Interviewer: The target is gamma-aminobutyric acid receptor-associated protein-like 1: MSSQYQRSVPVEVRRAEGERVRAKHPDKIPIIVERAQRSRAPELDKKKYLVPSDLTVGQLCFLIRQRVSLRPEEALFFFVNNSLPPSSSPLSAVYEEHHEEDLFLYMTYSNESVYGA

The starting antibody Fv is: VH: QVQLVESGGGVVRPGRSLRLSCAASGFTFSNYSMNWVRQAPGKGLEWVAYINDEGDEKYYRDSVKGRFTISRDDSKNTLYLQMNSLRTEDTAVYYCARADSMFEVEDDAVEAMDVWGLGTTVTVSS VL: DIVMTQSPLSLSVTPGEPASISCRSSQSLLNKDRDYALDWYLQKPGHSPQLLIYLAAFRHSGVPDRFSGSGSGTEYTLKISRVEAEDVGVYYCMQSLEKSYTFGQGTKLEIK

The two are predicted to dock like this:
């Protein structure tokens, strides 16, 4: 499933941005975070993030939960390539395995633990 | 190793001027916003001034506006604080501090002061 | 100006025991991105300050995981799960919501 960001921004522009950011901030991970299409979670108004490389998936989830104002009892799950990375994984490890050609890591969030349900 | 070293402190009378310098090393100085923070003897921390990485945004605490000027020279990896019309209330240890972007959201940085110098002492007394 | 008020101002803790420091702001520190713009610093005796926590809850790189931050709105807390001798010093909260940054008055932590 292609990202809204990928559909709206030409690949040459995205790659140039990814290259510049990685060169200027080699200790940070560029990420596009978007809501899964069928999720009932609130939509995130800002999707482009640059975060510390040692930030974990769980810490990113905590950040996004605050931005969409979820209550503690409401669940949020993050997906990379349609699978759930472990919450303890550092984003640098997820990035090395899953970044795209434009040097961005693409992640989606959902209120359900099964992608596309 | 990342390091900040302040200099230029001293003892001066009220109404005089001093210029503080902060020499940066071990990182690409031009990529970072910078701050001055002071601490009066026996007192807590007090923010003084800010300059962004490009040098085109500057902010000051109200009590120093019009008297102090923050500036930077990226070719020398040096931050400056020009302190004019000094008052006894300006007596403090002055720290320079590097602001690193902890993360960015759509190019808006969330910054925090991650590296601090050792401080330089300014004493203003009659 | 946003006023930052810390409590307690002084704290004496037995090694290995927990510690908790509170910080209250005169207005909400929720920013436009819905982050809480509150940082914590430690100044050890004879040293310059060091960053511990940013955005209320995120540990700076290299800070031990026994340090944690929490809070929202106008009320924030720094906790140390098991105090060690190296944790001695003065802890400051600071609001970063407005560029006219303001610190709390500090909390001195000592070992019993």
């Amino acid at each position: 499933m292609s990202s809204q960001y990928q559909r709206s921004v030409p690949v040459e522009v995205r790659r140039a941005e990814g290259e510049r950011v990685r060169a200027k901030h080699p200790d940070k991970i560029p990420i596009i975070v978007e809501r899964a299409q069928r999720s009932r979670a609130p939509e995130l108004d800002k999707k482009k993030y640059l975060v510390p490389s040692d930030l974990t998936v769980g810490q990113l989830c905590f950040l996004i939960r605050q931005r969409v104002s979820l209550r503690p009892e409401e669940a949020l799950f993050f997906f990379v390539n349609n699978s759930l990375p472990p919450s303890s994984s550092p984003l640098s490890a997820v990035y090395e395995e899953h970044h795209e050609e434009d040097l961005f890591l693409y992640m989606t969030y959902s209120n359900e633990s099964v992608y596309g349900a | 190793q990342v390091q900040l070293v302040e200099s230029g402190g001293g003892v001066v009378r009220p109404g005089r001027s001093l210029r503080l310098s902060c020499a940066a090393s071990g990182f690409t100085f031009s990529n970072y916003s910078m701050n001055w923070v002071r601490q009066a003897p026996g007192k807590g921390l007090e923010w003084v001034a800010y300059i962004n990485d490009e040098g085109d945004e500057k902010y000051y605490r109200d009590s120093v506006k019009g008297r102090f000027t923050i500036s930077r020279d990226d070719s020398k990896n040096t931050l400056y604080l020009q302190m004019n019309s000094l008052r006894t209330e300006d007596t403090a240890v002055y720290y320079c501090a590097r602001a690193d972007s902890m993360f960015e959201v759509e190019d808006d940085a969330v910054e925090a002061m991650d590296v601090w110098g050792l401080g330089t002492t300014v004493t203003v007394s009659s | 100006d946003i006023v930052m008020t810390q409590s307690p101002l002084s704290l004496s803790v037995t090694p290995g025991e927990p510690a908790s420091i509170s910080c209250r702001s005169s207005q909400s520190l929720l920013n436009k991105d819905r982050d809480y713009a509150l940082d914590w610093y430690l100044q050890k005796p004879g040293h310059s300050p060091q960053l511990l926590i940013y955005l209320a809850a995120f540990r700076h790189s290299g800070v031990p995981d026994r340090f944690s931050g929490s809070g929202s709105g106008t009320e924030y807390t720094l906790k140390i799960s098991r105090v060690e001798a190296e944790d001695v010093g003065v802890y400051y909260c600071m609001q970063s919501l407005e560029k006219s940054y303001t610190f709390g008055q500090g909390t001195k932590l000592e070992i019993k």

Designer: All structures and binding effects here come from a prediction model, not from laboratory measurement.

Interviewer: Numbering each chain sequentially, what does heavy E106Q in CDR-H3 do?

Designer: It is expected to hurt badly. The glutamate rests against target K46 and K48 and hydrogen bonds to the backbone of K47 and K48. With glutamine, the antibody cannot be placed reliably, so the negative charge probably matters beside these lysines.

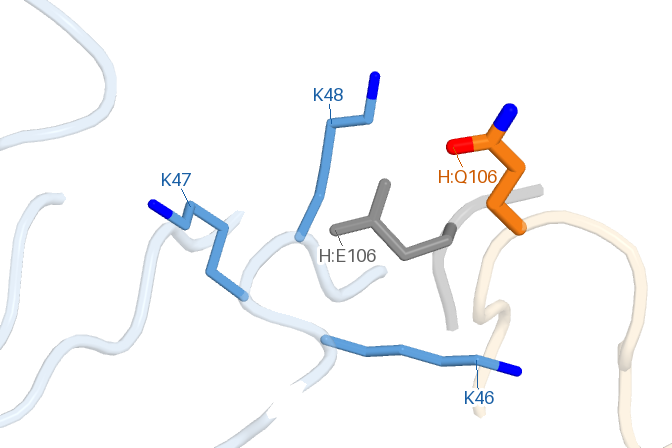
Heavy E106Q, with the old side chain in gray, the new one in orange and target K46, K47 and K48 in blue. Only one of the repeated predictions is pictured each time, with dashes for its possible hydrogen bonds; some don't hold up in repeat predictions, and the text doesn't count them.

Interviewer: What about heavy S101I, in the same loop?

Designer: The modelled interface improves, and this variant becomes the reference, the design that further changes build on. Isoleucine keeps serine's backbone hydrogen bond to target K28 and adds contact with H25, while heavy F103 gains target Y49 and R67. A branched nonpolar side chain may help seat the loop.

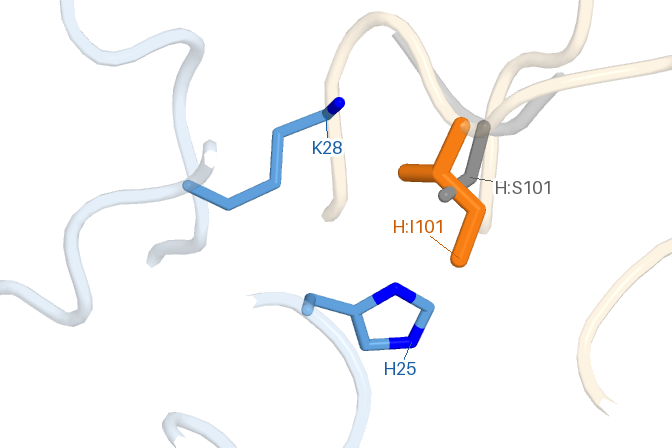
Heavy S101I beside target H25 and K28.

Interviewer: And light Y54L, in the framework?

Designer: The predicted effect is negative. Tyrosine only grazes target P52 and L55, and leucine makes no consistent contact. Heavy F103 also shifts away from target Y49 and R67, so the tyrosine may support CDR-H3 indirectly.

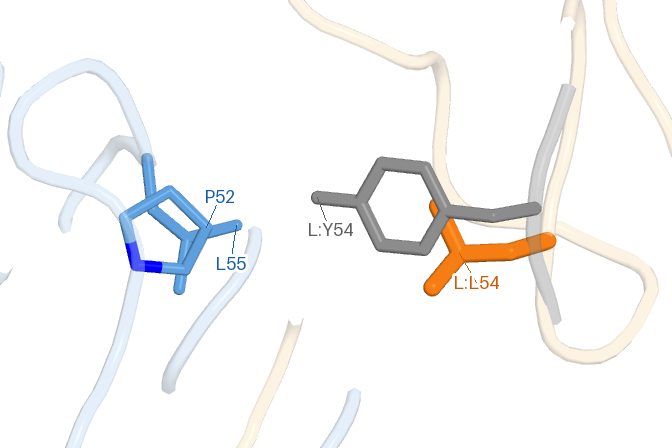
Light Y54L with target P52 and L55.

Interviewer: Back in CDR-H3, how does heavy E104F fare?

Designer: It is expected to hurt. Both residues form a backbone hydrogen bond with L50 in a target strand, and the ring adds packing against target H25 and L50. Heavy F103 loses target R67, but the contacts do not clearly explain the decline.

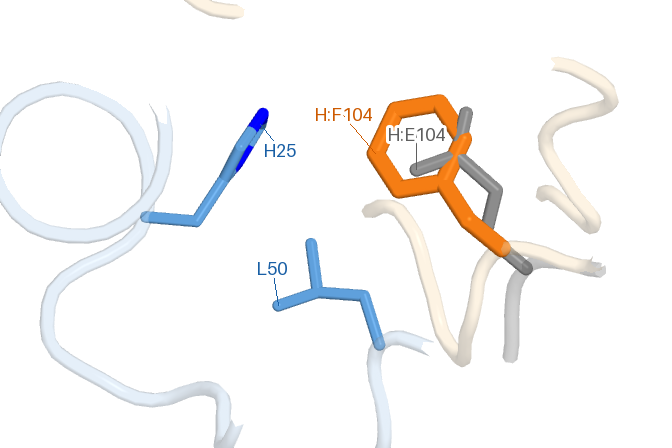
Heavy E104F near target H25 and L50.

Interviewer: What happens with heavy E104Q?

Designer: The predicted effect is strongly positive, making this the reference. Glutamine keeps the backbone bond to target L50 and also lies against that residue. Light R34 and D35 gain contacts with target Q66, though heavy I101 loses target H25. Removing the charge while keeping a similar polar shape may let this position sit closer to the leucine.

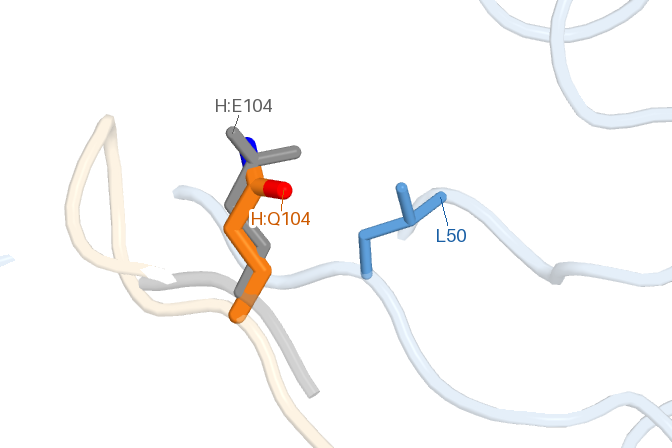
Heavy E104Q alongside target L50.

Interviewer: How does heavy I101E compare with that?

Designer: The modelled interface deteriorates sharply. The backbone bond to target K28 survives, but heavy F103 loses target Y49 and light R34 loses target Q66. Neighbouring heavy D100 already lies near target D27, so another acid may be unwelcome.

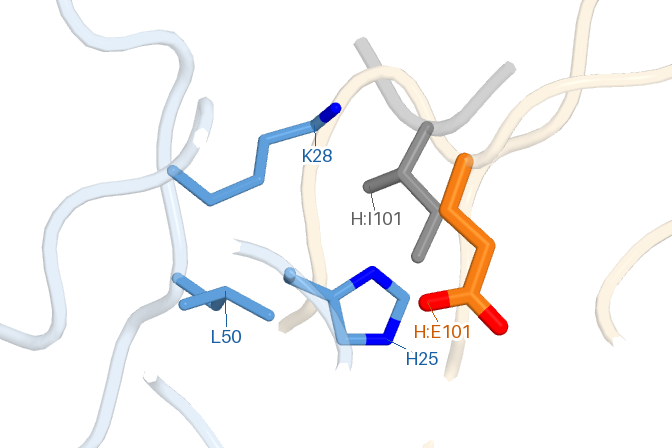
Heavy I101E with target H25, K28 and L50.

Interviewer: What does light F58Q do in CDR-L2?

Designer: It is expected to hurt a great deal. Phenylalanine lies against target L55 and the helix residues Q59, F62 and L63, whereas glutamine yields no dependable binding arrangement. This largely hydrophobic patch is probably a poor match for a polar amide.

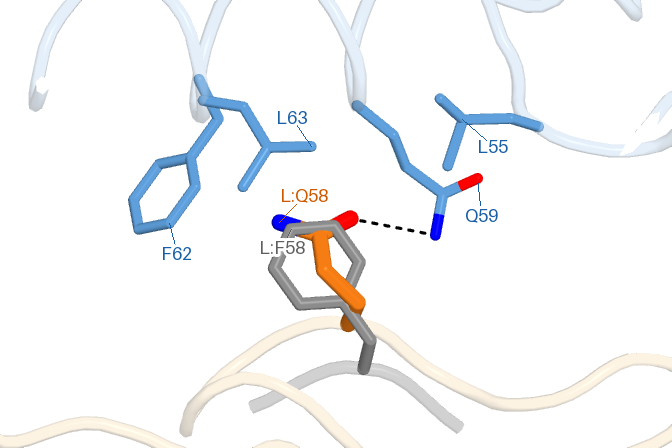
Light F58Q with target L55, Q59, F62 and L63.

Interviewer: And the change heavy Q104Y?

Designer: The predicted effect is strongly negative, so glutamine stays. Tyrosine retains both the backbone bond and the packing with target L50. Elsewhere, heavy F103 loses target Y49, and light R34 and D35 lose contacts with target Q66. The larger ring may disturb how the loops sit together.

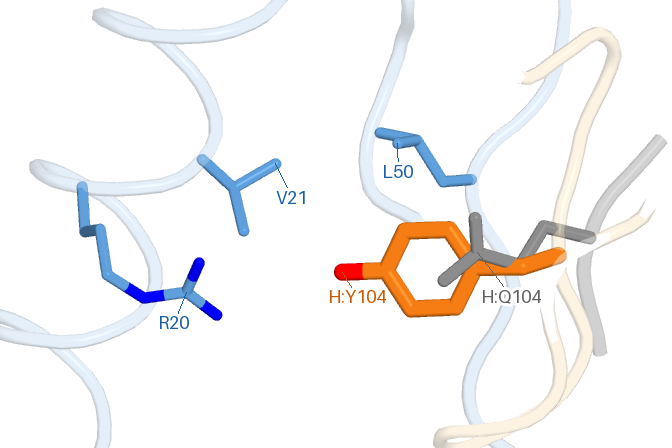
Heavy Q104Y near target R20, V21 and L50.

Interviewer: What about its neighbour, with heavy F103I?

Designer: This is expected to help, and it is carried into the reference. Phenylalanine touches target Y49, V51 and L63, while isoleucine keeps only L63. Light R34 also stops packing against target Q66. A smaller hydrophobic side chain may fit more comfortably, but the contacts alone do not explain the gain.

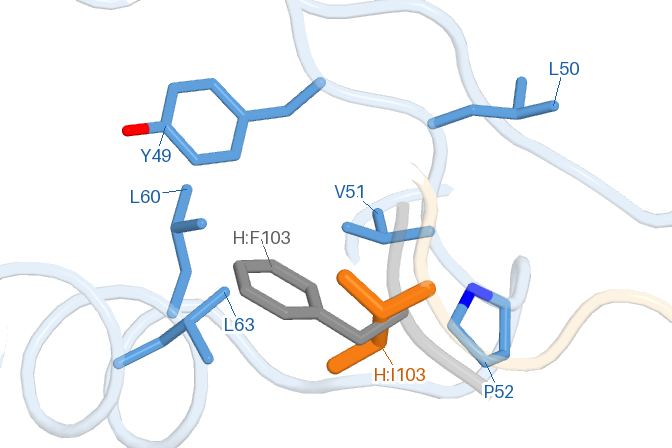
Heavy F103I among target Y49, L50, V51, P52, L60 and L63.

Interviewer: How does heavy I101Y turn out?

Designer: The modelled interface deteriorates greatly. Tyrosine preserves the backbone bond to target K28 and reaches H25, while light D33 loses its backbone bond to target R67. Touching H25 is evidently not enough. With isoleucine ahead of serine, glutamate and tyrosine, the position seems to prefer moderate nonpolar bulk.

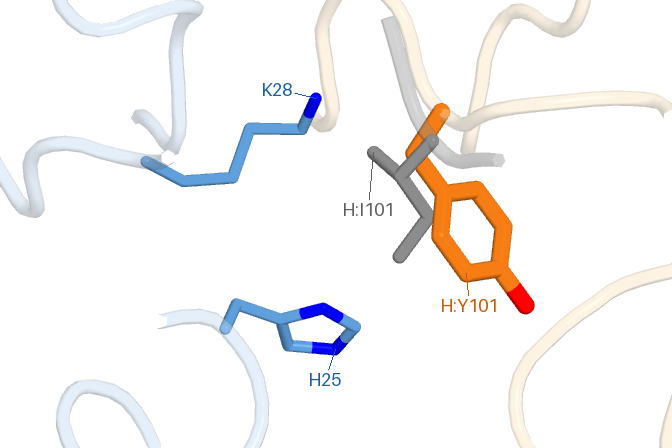
Heavy I101Y beside target H25 and K28.

Interviewer: Turning to CDR-L1, what comes of light D35L?

Designer: The modelled interface improves, and leucine joins the reference. Aspartate's salt bridge to target R67 gives way to packing against L63 on the same helix. Meanwhile, light D33 forms a salt bridge with target R67, heavy V105 touches that arginine, and light Y36 meets target Q66. The trade probably works because it adds hydrophobic contact while another acid pairs with the charge.

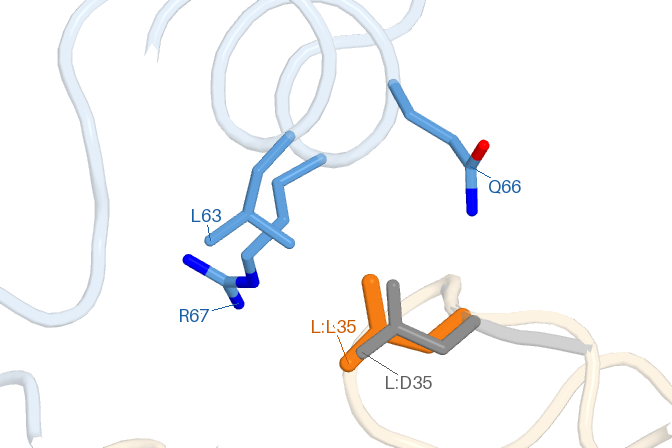
Light D35L with target L63, Q66 and R67.

Interviewer: What if the adjacent charge is reversed, with light R34D?

Designer: The predicted effect is neutral, and the reference stands. Arginine lies along target R67 and hydrogen bonds to S69, whereas aspartate keeps only the backbone bond to target Q66. The lost contacts apparently contribute little overall.

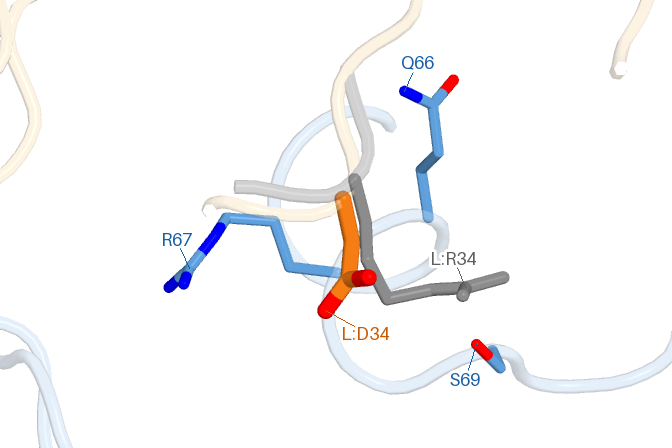
Light R34D near target Q66, R67 and S69.

Interviewer: How does heavy Q104F do on this reference?

Designer: It is expected to hurt. The backbone bond to target L50 persists, and the ring adds packing there that glutamine now lacks, so the contacts offer no clear cause. The result does agree with the other aromatic variants at this position.

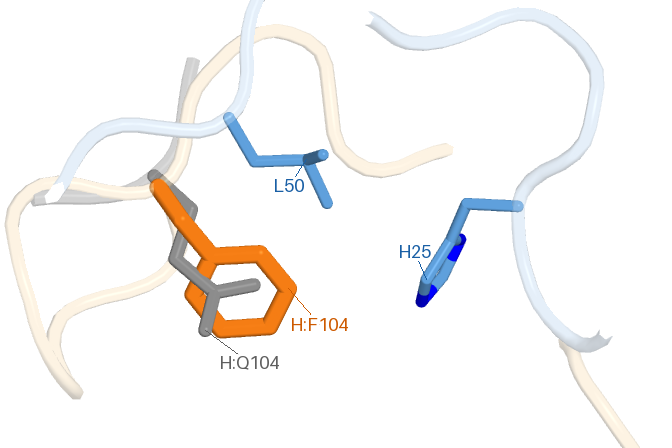
Heavy Q104F with target H25 and L50.

Interviewer: And light R34K?

Designer: The modelled interface is about as good as before, so arginine stays. Lysine keeps the backbone bond to target Q66 and the contact with R67, but loses the bond to S69. Since aspartate performs similarly, charge seems unimportant here.

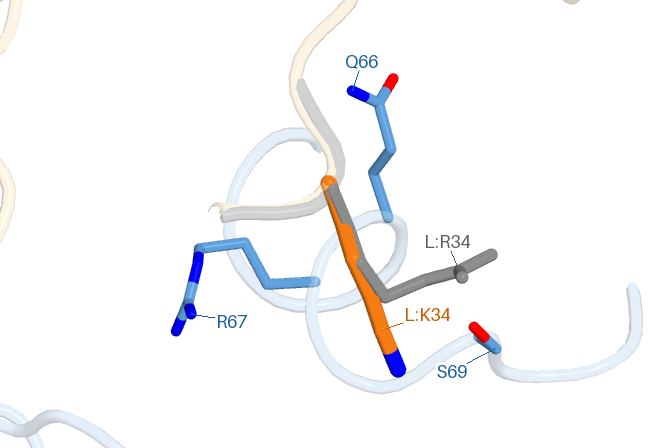
Light R34K beside target Q66, R67 and S69.

Interviewer: What does light A57Y bring to CDR-L2?

Designer: It is expected to make little difference, and the reference keeps alanine. Both residues touch target F62, and tyrosine also reaches Q66. However, light R34 and Y36 lose their contacts with target Q66, so gains and losses may cancel.

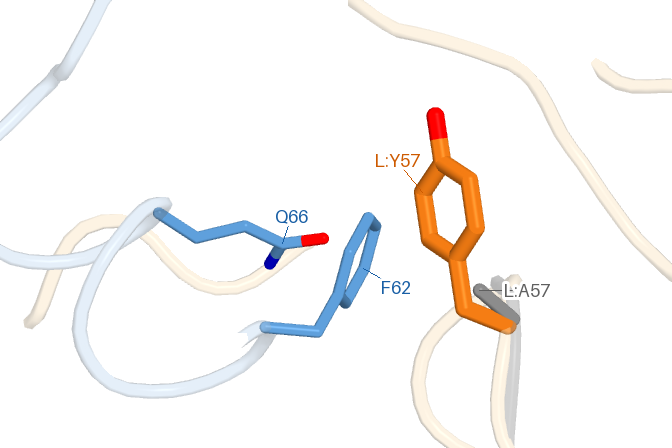
Light A57Y with target F62 and Q66.

Interviewer: Which variant comes out best overall?

Designer: The one combining heavy S101I/F103I/E104Q with light D35L. It is predicted to bind far better than the start, with a confidently modelled interface.

Its sequence is: VH: QVQLVESGGGVVRPGRSLRLSCAASGFTFSNYSMNWVRQAPGKGLEWVAYINDEGDEKYYRDSVKGRFTISRDDSKNTLYLQMNSLRTEDTAVYYCARADIMIQVEDDAVEAMDVWGLGTTVTVSS VL: DIVMTQSPLSLSVTPGEPASISCRSSQSLLNKDRLYALDWYLQKPGHSPQLLIYLAAFRHSGVPDRFSGSGSGTEYTLKISRVEAEDVGVYYCMQSLEKSYTFGQGTKLEIK

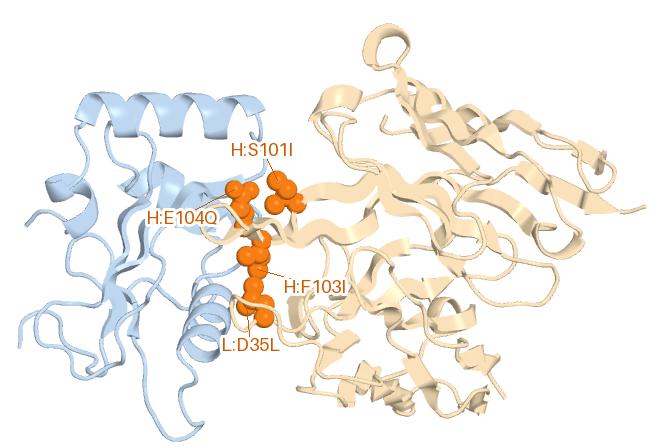
The final complex, with the target in pale blue, the binder in pale orange and side chains that differ from the start as orange spheres.

Interviewer: So what does this target want from a binder?

Designer: The predictions favor a CDR-H3 that pairs its backbone with target K48 and L50. They prefer glutamate at heavy 106 beside the target's lysines, neutral polar glutamine at heavy 104, and the medium-sized hydrophobic isoleucine at heavy 101 and 103. Around target F62 and L63, they favor nonpolar cover from light F58, light L35 and heavy I103, with light D33 pairing with target K46 and R67. Light 34 and 57 tolerate the changes examined.

The predictions argue against neutralizing heavy 106, placing aromatic rings or glutamate at heavy 101 or 104, making light 58 polar, or swapping light Y54 for leucine. Throughout, they favor suitable size and charge over simply adding contacts.